Mutating a minibinder against a DUF4440 protein

A lone tryptophan marks the site on this target, a DUF4440 domain-containing protein from Bacteroidota, where it keeps company with aromatic, acidic and histidine side chains. The binder was a helical miniprotein of 89 residues. All structures and verdicts on binding below came from prediction, and none was tested by experiment.

Target: MDNKKLETLHSDLLKAWNNQDATKMASLFTDNGESIGFDGSLYKGRDEIEAEISKIFNHHQTAIYVWKVKDMRFLKPEVAILRAIVGMIPPGQKAINPAANAIQTITAVKQNDVWKVDLFQNTPAQFHGRPEMADEFTKELSALVK

Starting binder: GMSLAEAIAEAREEALREAGEEPDLEEVAEEAESRAEFLLERARELEESGEDSEGEIILRLARFVIHQFGLPPEAARELAEEALEEVRR

Here is the predicted structure of the unmutated complex.
């Protein structure tokens, strides 16, 4: 049951990005939640996260996420870690840009029976010297693209 | 020479054509102006923080371009270098 809720938390986060809904995306974080972006930038607190996401959506069209959850682990009944692989399709294009492939990690906490993101990490998926691993990563995600 | 916005537009046109798409030149030019402003803002933030070496700033800006603009790594690195150079002037 909580596995499904954690999976939904992650999918809601990425759907909010894909729908350019900064308020919804930020609402999924705890008050003091943090986000570490693809470029290593750290944003602390729900308000700062919302402000940054709003700025992104106000500047340009964004790529959309494709994702697959790989693992969920409960450290305590109210604390969990979810790991997913993700890719992005740039605006006006039909295929994943492998350069933007990432491994997303969510540390989630349950507050008042609602799961929220306390830490979001969007880590570039680098495969130095192993191009077949990068190809496999992209192929797995591309199977999810229509 | 070429402005940062013009460099972004050229990279975007090339990426679209390599993906088998025909770019809408008016749309690409408009988005490139906004993308240039955003890239320069990020470059100023990283430069002013004083926490990163030049190489680290260029790496982070290239990742920003890849993620935000959907461009390939070589173009992203060139744009990152150009943005940092512009901020330092």
């Amino acid at each position: 049951m909580d596995n499904k809720k954690l999976e939904t938390l992650h999918s809601d986060l990425l759907k909010a990005w894909n729908n350019q809904d900064a308020t919804k995306m930020a609402s999924l974080f705890t008050d003091n939640g943090e986000s570490i972006g693809f470029d290593g930038s750290l944003y602390k607190g729900r308000d700062e996260i919302e402000a940054e996401i709003s700025k992104i959506f106000n500047h340009h069209q964004t790529a959309i996420y494709v994702w697959k959850v790989k693992d969920m682990r409960f450290l305590k009944p109210e604390v969990a870690i979810l790991r997913a692989i993700v890719g992005m399709i740039p605006p006006g294009q039909k295929a994943i840009n492998p350069a933007a492939n990432a491994i997303q990690t969510i540390t989630a906490v349950k507050q008042n029976d609602v799961w929220k993101v306390d830490l979001f990490q969007n880590t570039p998926a680098q495969f130095h010297g192993r191009p077949e691993m990068a190809d496999e990563f992209t192929k797995e995600l591309s199977a999810l693209v229509k | 020479g070429m402005s940062l916005a013009e460099a972004i537009a050229e990279a975007r046109e090339e990426a679209l054509r390599e993906a088998g798409e025909e770019p809408d030149l008016e749309e690409v030019a408009e988005e490139a102006e906004s993308r240039a402003e955003f890239l320069l803002e990020r470059a100023r933030e990283l430069e002013e923080s004083g926490e990163d070496s030049e190489g680290e700033i260029i790496l982070r800006l290239a990742r920003f371009v890849i993620h935000q603009f959907g461009l390939p790594p070589e173009a992203a690195r060139e744009l990152a270098e150009e943005a940092l150079e512009e901020v330092r002037r």

The binder's first helix lay beside the target loop around Q93, its second ran along target K55 to H60, and its third reached target W17, F38 and D39. Every mutation was in the binder, and each mutant was made from the current lead and compared with it, beginning with the starting design.

1. H67->A shortened a helix 3 histidine that packed against target W17, F38 and M88 and hydrogen-bonded to target Y65 and N122. The model found the mutant about as likely to bind, and the lead stayed. Alanine kept only the contact with target F38. Perhaps the cost of burying a polar ring had offset what its hydrogen bonds provided.

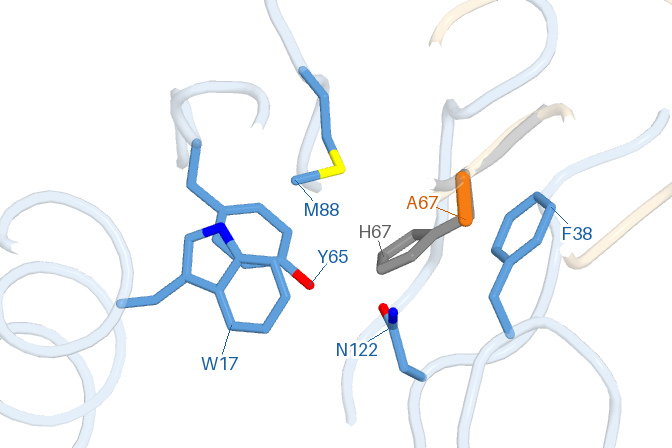
H67->A beside target W17, F38, Y65, M88 and N122, with the old side chain in gray, the new one in orange and target residues in blue. These views use one predicted model apiece and draw its polar contacts as dashes; the discussion ignores those that don't recur across predictions.

2. E27->D/R60->H/G70->P altered a glutamate grazing target Q61, an arginine hydrogen-bonded to target S41 and the D39 backbone, and a loop glycine just reaching target P90 and N97. Binding became far less likely, by the model, and the mutant was dropped. It could not be placed reliably on the target. Histidine lacks arginine's reach and proline restricts the backbone, but their effects could not be separated.

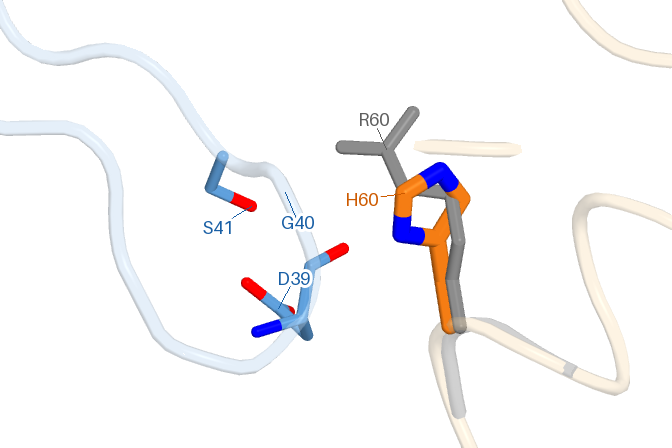
R60->H, overlaid on the earlier design's pose, with target D39, G40 and S41.

3. R60->L changed only that helix 3 arginine, with its bonds to target D39 and S41. The model rated this mutant far less likely to bind, so R60 remained. Leucine merely brushed target D39 and G40. Both replacements tried here suggested a need for a long hydrogen-bond donor, probably helped by a positive charge beside the aspartate.

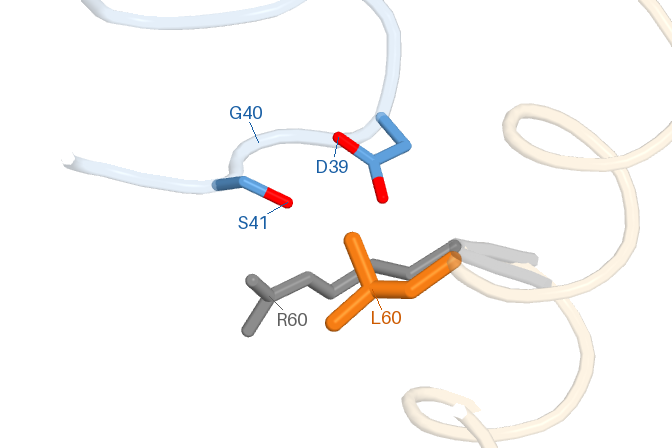
R60->L near target D39, G40 and S41.

4. R12->Q/R35->F/F38->L replaced an arginine bonded to the target P91 backbone, another lying against target H60, and a phenylalanine resting on target K55, I56, H59 and H60. This combination was more likely to bind, by the model, and became the current lead. Q12 hardly reached target P91, F35 lay against target H60, and L38 covered target K55, I56 and H59. Binder L16 gained target G92, while binder E31 gained target H60 and a bond to the Q61 backbone. Redistributing the hydrophobic bulk may have seated helix 2 better, though no mutation could be credited alone.

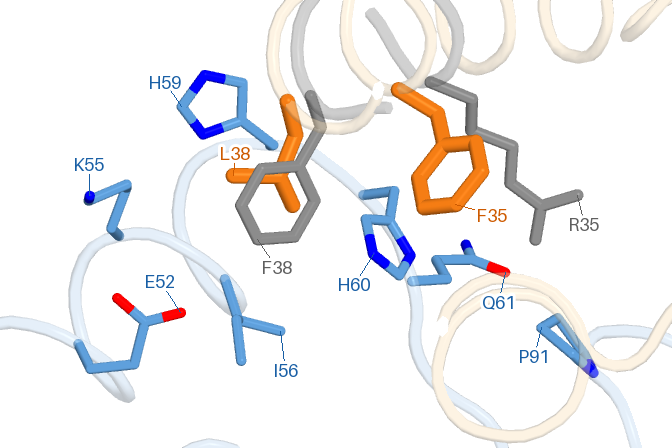
F38->L and R35->F with target E52, K55, I56, H59, H60, Q61 and P91.

5. I66->Y enlarged a helix 3 residue that sat against target A99 and A100. The predicted likelihood of binding fell steeply, and isoleucine was retained. Tyrosine touched target F38 and A99, but binder H67 lost target W17 and the G70 backbone lost its bond to target N97. The ring was probably too bulky for this spot and displaced its neighbours.

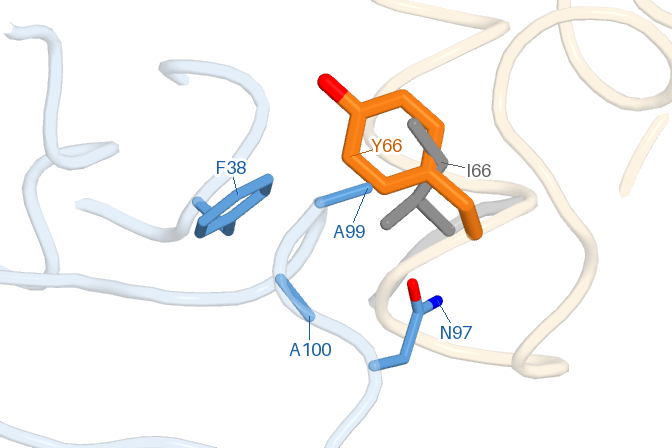
I66->Y among target F38, N97, A99 and A100.

6. A15->K/E41->L/Q68->N changed an alanine skimming target Q93, a glutamate salt-bridged to target K55, and a glutamine that touched target I56 and bonded through its backbone to target H60. By the model, the mutant was much less likely to bind, and it was set aside. K15 skimmed target P90 and Q93, L41 met target K55 without a salt bridge, and N68 kept only the backbone bond. Binder L16, A19 and E31 also lost packing, suggesting a disturbance across several helices.

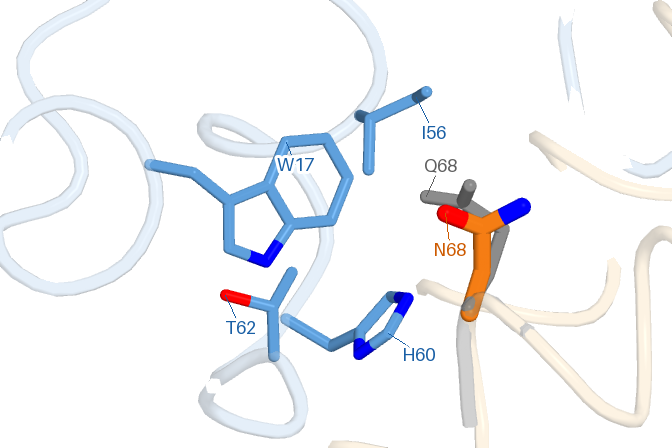
Q68->N with target W17, I56, H60 and T62.

7. R63->N/Q68->D/P73->L involved an arginine lying across target F38, D39 and P124, the same glutamine at target I56 and H60, and a helix 4 proline against target A99. The modelled chance of binding hardly moved, leaving the lead in place. N63 kept target F38 and D39, D68 kept target I56, and L73 drew back from target A99. A backbone bond to target N97 passed from binder G70 to L71. This region seemed adaptable, unless gains and losses had cancelled.

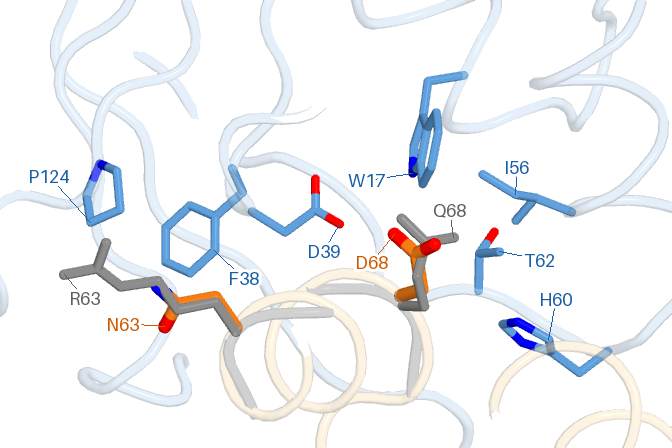
Q68->D and R63->N with target W17, F38, D39, I56, H60, T62 and P124.

8. L16->Y/E31->H/E37->S replaced a leucine on target G92, a glutamate that packed against target H60 and Q61 and bonded to the latter's backbone, and a glutamate at the edge of target H59. The model judged binding far less likely, and none was kept. Y16 added target Q93 and a bond to the P91 backbone, but H31 held only target Q61 and S37 made no lasting contact. Binder A19 slipped off target Q93, and L38 and E41 lost packing on target K55, which may have outweighed the tyrosine's gains.

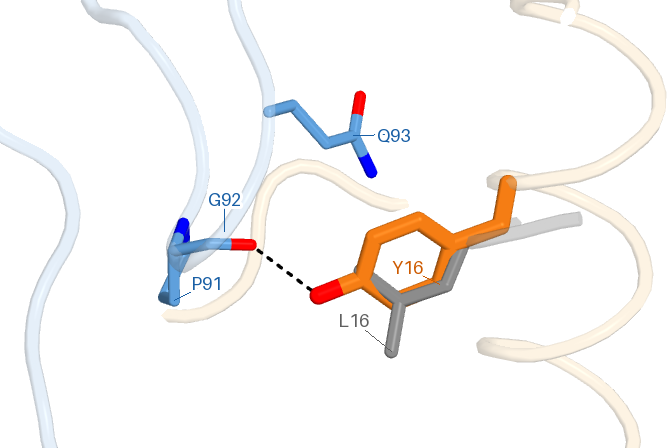
L16->Y beside target P91, G92 and Q93.

9. F35->Y/L38->F/Q68->N changed the ring against target H60, the leucine over target K55, I56 and H59, and the glutamine at target I56 and H60. The result was less likely to bind, by the model, and did not replace the lead. Y35 traded its packing for a bond to the target Q61 backbone, F38 covered the same residues as leucine, and N68 only grazed the target. Binder S34 and E41 lost packing too, so helix 2 may have fitted less snugly.

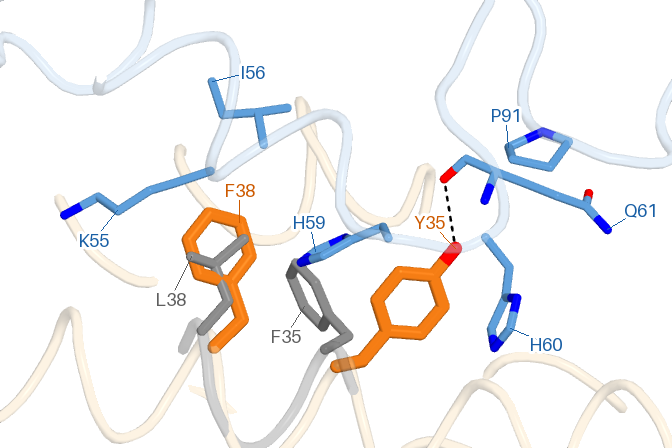
L38->F and F35->Y with target K55, I56, H59, H60, Q61 and P91.

10. A19->H/S34->H/R63->M altered an alanine against target Q93, a serine against target H59, and the arginine spanning target F38, D39 and P124. The model put its chance of binding far lower, and it was discarded. All those contacts survived, and H19 added a hydrogen bond to target Q93, so the contacts did not explain the drop. Crowding by histidines at formerly small positions was one possibility.

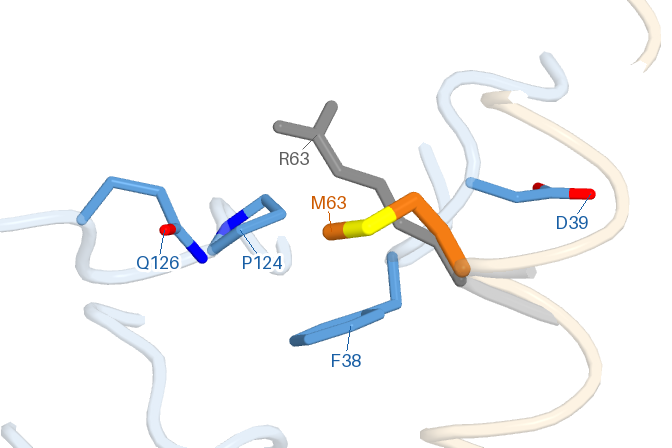
R63->M with target F38, D39, P124 and Q126.

11. E41->M/R63->L/F69->Q replaced the salt-bridge partner of target K55, the arginine over target F38, D39 and P124, and a phenylalanine against target H60. Binding was predicted to be less likely, and the lead held. M41 moved to target H59, L63 lost target P124, and binder Q68 and Q69 both bonded to target H60. Since the asparagine of mutant 7 had lost P124 without evident harm, the missing salt bridge was a more plausible cause, though unproven.

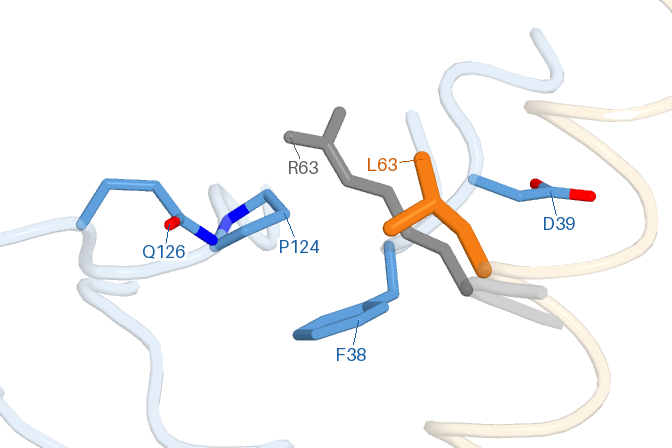
R63->L with target F38, D39, P124 and Q126.

12. E31->N/I58->V/F69->I changed the glutamate at target H60 and Q61, a helix 3 isoleucine with no persistent target contact, and the phenylalanine on target H60. The model considered this mutant more likely to bind, and it took over as the current lead. N31 packed against target H60, V58 stayed off the interface, and I69 touched the target only lightly. Binder Q68 gained a backbone-to-backbone bond with target A63, although L38 and E41 lost some packing. Smaller side chains may have let the main chains approach, but the credit was shared.

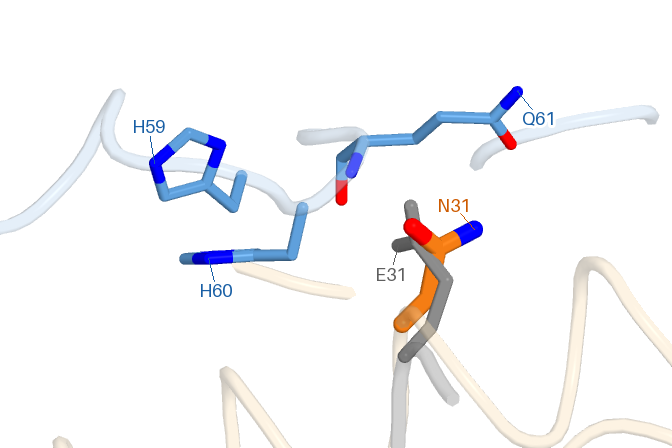
E31->N beside target H59, H60 and Q61.

13. A15->K, now alone, lengthened the helix 1 alanine that skimmed target Q93. By the model, binding was much less likely, and alanine stayed. Lysine packed against target Q93, while binder A19 lost that contact and N31 lost target H60. The long, charged side chain probably nudged the binder out of place, and may also have hurt mutant 6.

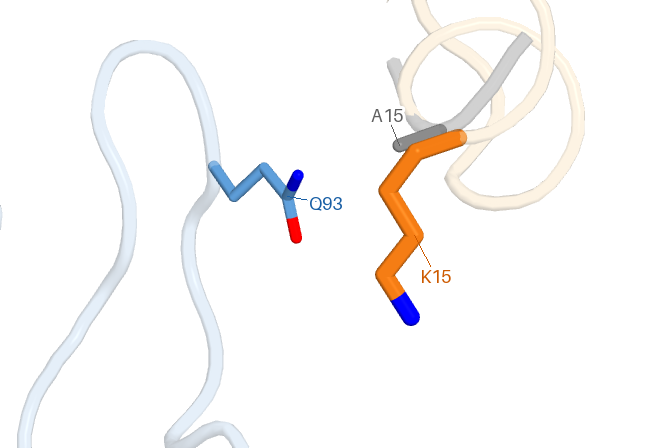
A15->K next to target Q93.

14. E10->Q neutralized a helix 1 glutamate that had no regular contact with the target. The mutant was neither clearly more nor less likely to bind, by the model, and was not adopted. Glutamine also stayed clear of the target, so this charge apparently mattered little.

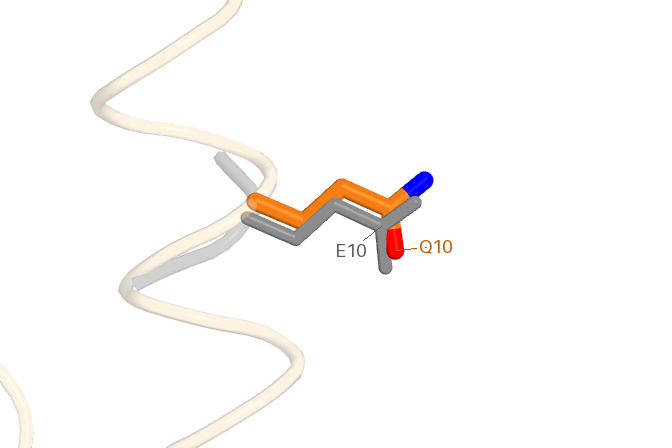
E10->Q, with no target residue near enough to be drawn.

15. S34->G removed a helix 2 side chain that packed against target H59 and bonded to its backbone. The predicted likelihood of binding rose, making this the current lead. Glycine scarcely touched target H59, but binder E37 and L38 now packed against it, and E41 against target K55. Binder E45 also moved away from the like charge of target E52. Although glycine usually destabilizes a helix, the room it left seemingly let this one settle.

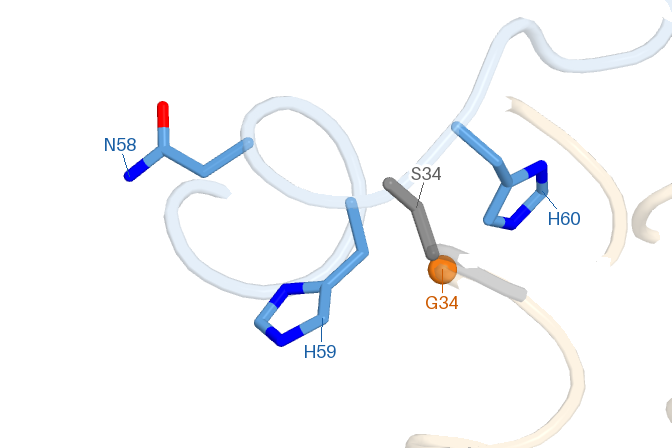
S34->G with target N58, H59 and H60.

16. A19->L/F35->Q/L38->Q changed the alanine on target Q93, the ring on target H60, and the leucine over target K55, I56 and H59. The model made this one far less likely to bind, and it was not carried forward. L19 kept target Q93, Q35 hardly reached target H60, and Q38 shifted to target H60 and bonded to the I56 backbone. Binder E21 lost a salt bridge to target K94, while E45 gained one to target K55 but again approached E52. Polar amides probably could not replace the hydrophobic cover.

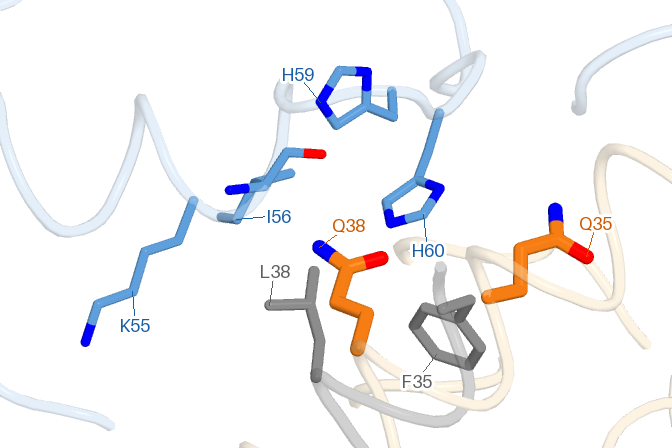
L38->Q and F35->Q with target K55, I56, H59 and H60.

17. R42->D reversed the charge of a helix 2 arginine that formed salt bridges with target D39 and E52 and hydrogen bonds with target S41 and Y43. The modelled chance of binding plunged, and arginine was kept. No dependable bound arrangement emerged. A short carboxylate could not supply those bonds and was presumably repelled by both acids.

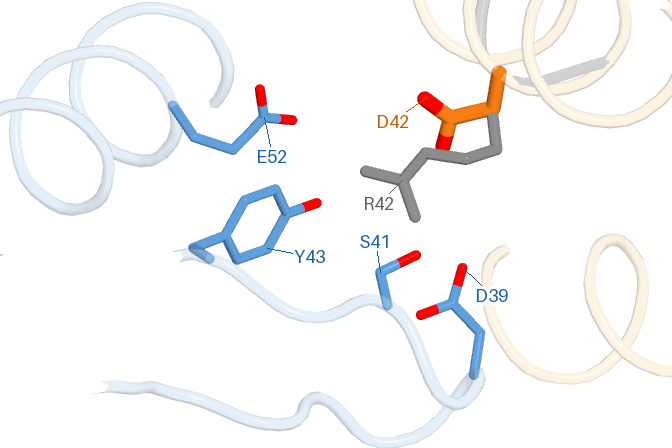
R42->D, overlaid on the earlier design's pose, with target D39, S41, Y43 and E52.

The best design was mutant 15, carrying R12->Q/E31->N/S34->G/R35->F/F38->L/I58->V/F69->I. By the model, it was far more likely to bind than the starting design, and its interface was predicted with confidence.

Final binder: GMSLAEAIAEAQEEALREAGEEPDLEEVAENAEGFAELLLERARELEESGEDSEGEIVLRLARFVIHQIGLPPEAARELAEEALEEVRR

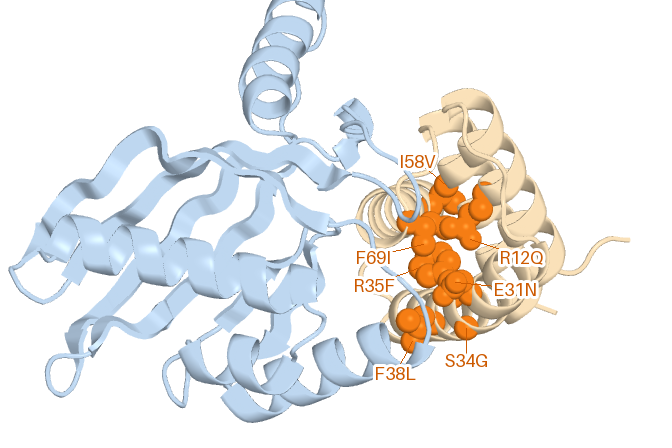
The whole final complex, with the target in pale blue, the binder in pale orange and side chains that differ from the start as orange spheres.

The predictions favored arginines at binder positions 42 and 60, facing the acidic and polar patch around target D39, S41 and E52. Along target K55 to H60, they favored glycine at binder position 34 and, on evidence from combined mutations only, hydrophobic F35 and L38, asparagine at 31 and a salt-bridging glutamate at 41. Isoleucine at binder position 66 suited target A99 and A100, and alanine at 15 left room beside target Q93. Binder H67, despite its many contacts, gave way to alanine with little predicted change, and positions 63, 68 and 73 tolerated one joint replacement. The changes to avoid, by the model, were acid at binder position 42, loss of arginine at 60, lysine at 15, tyrosine at 66, and probably polar side chains at 35 and 38.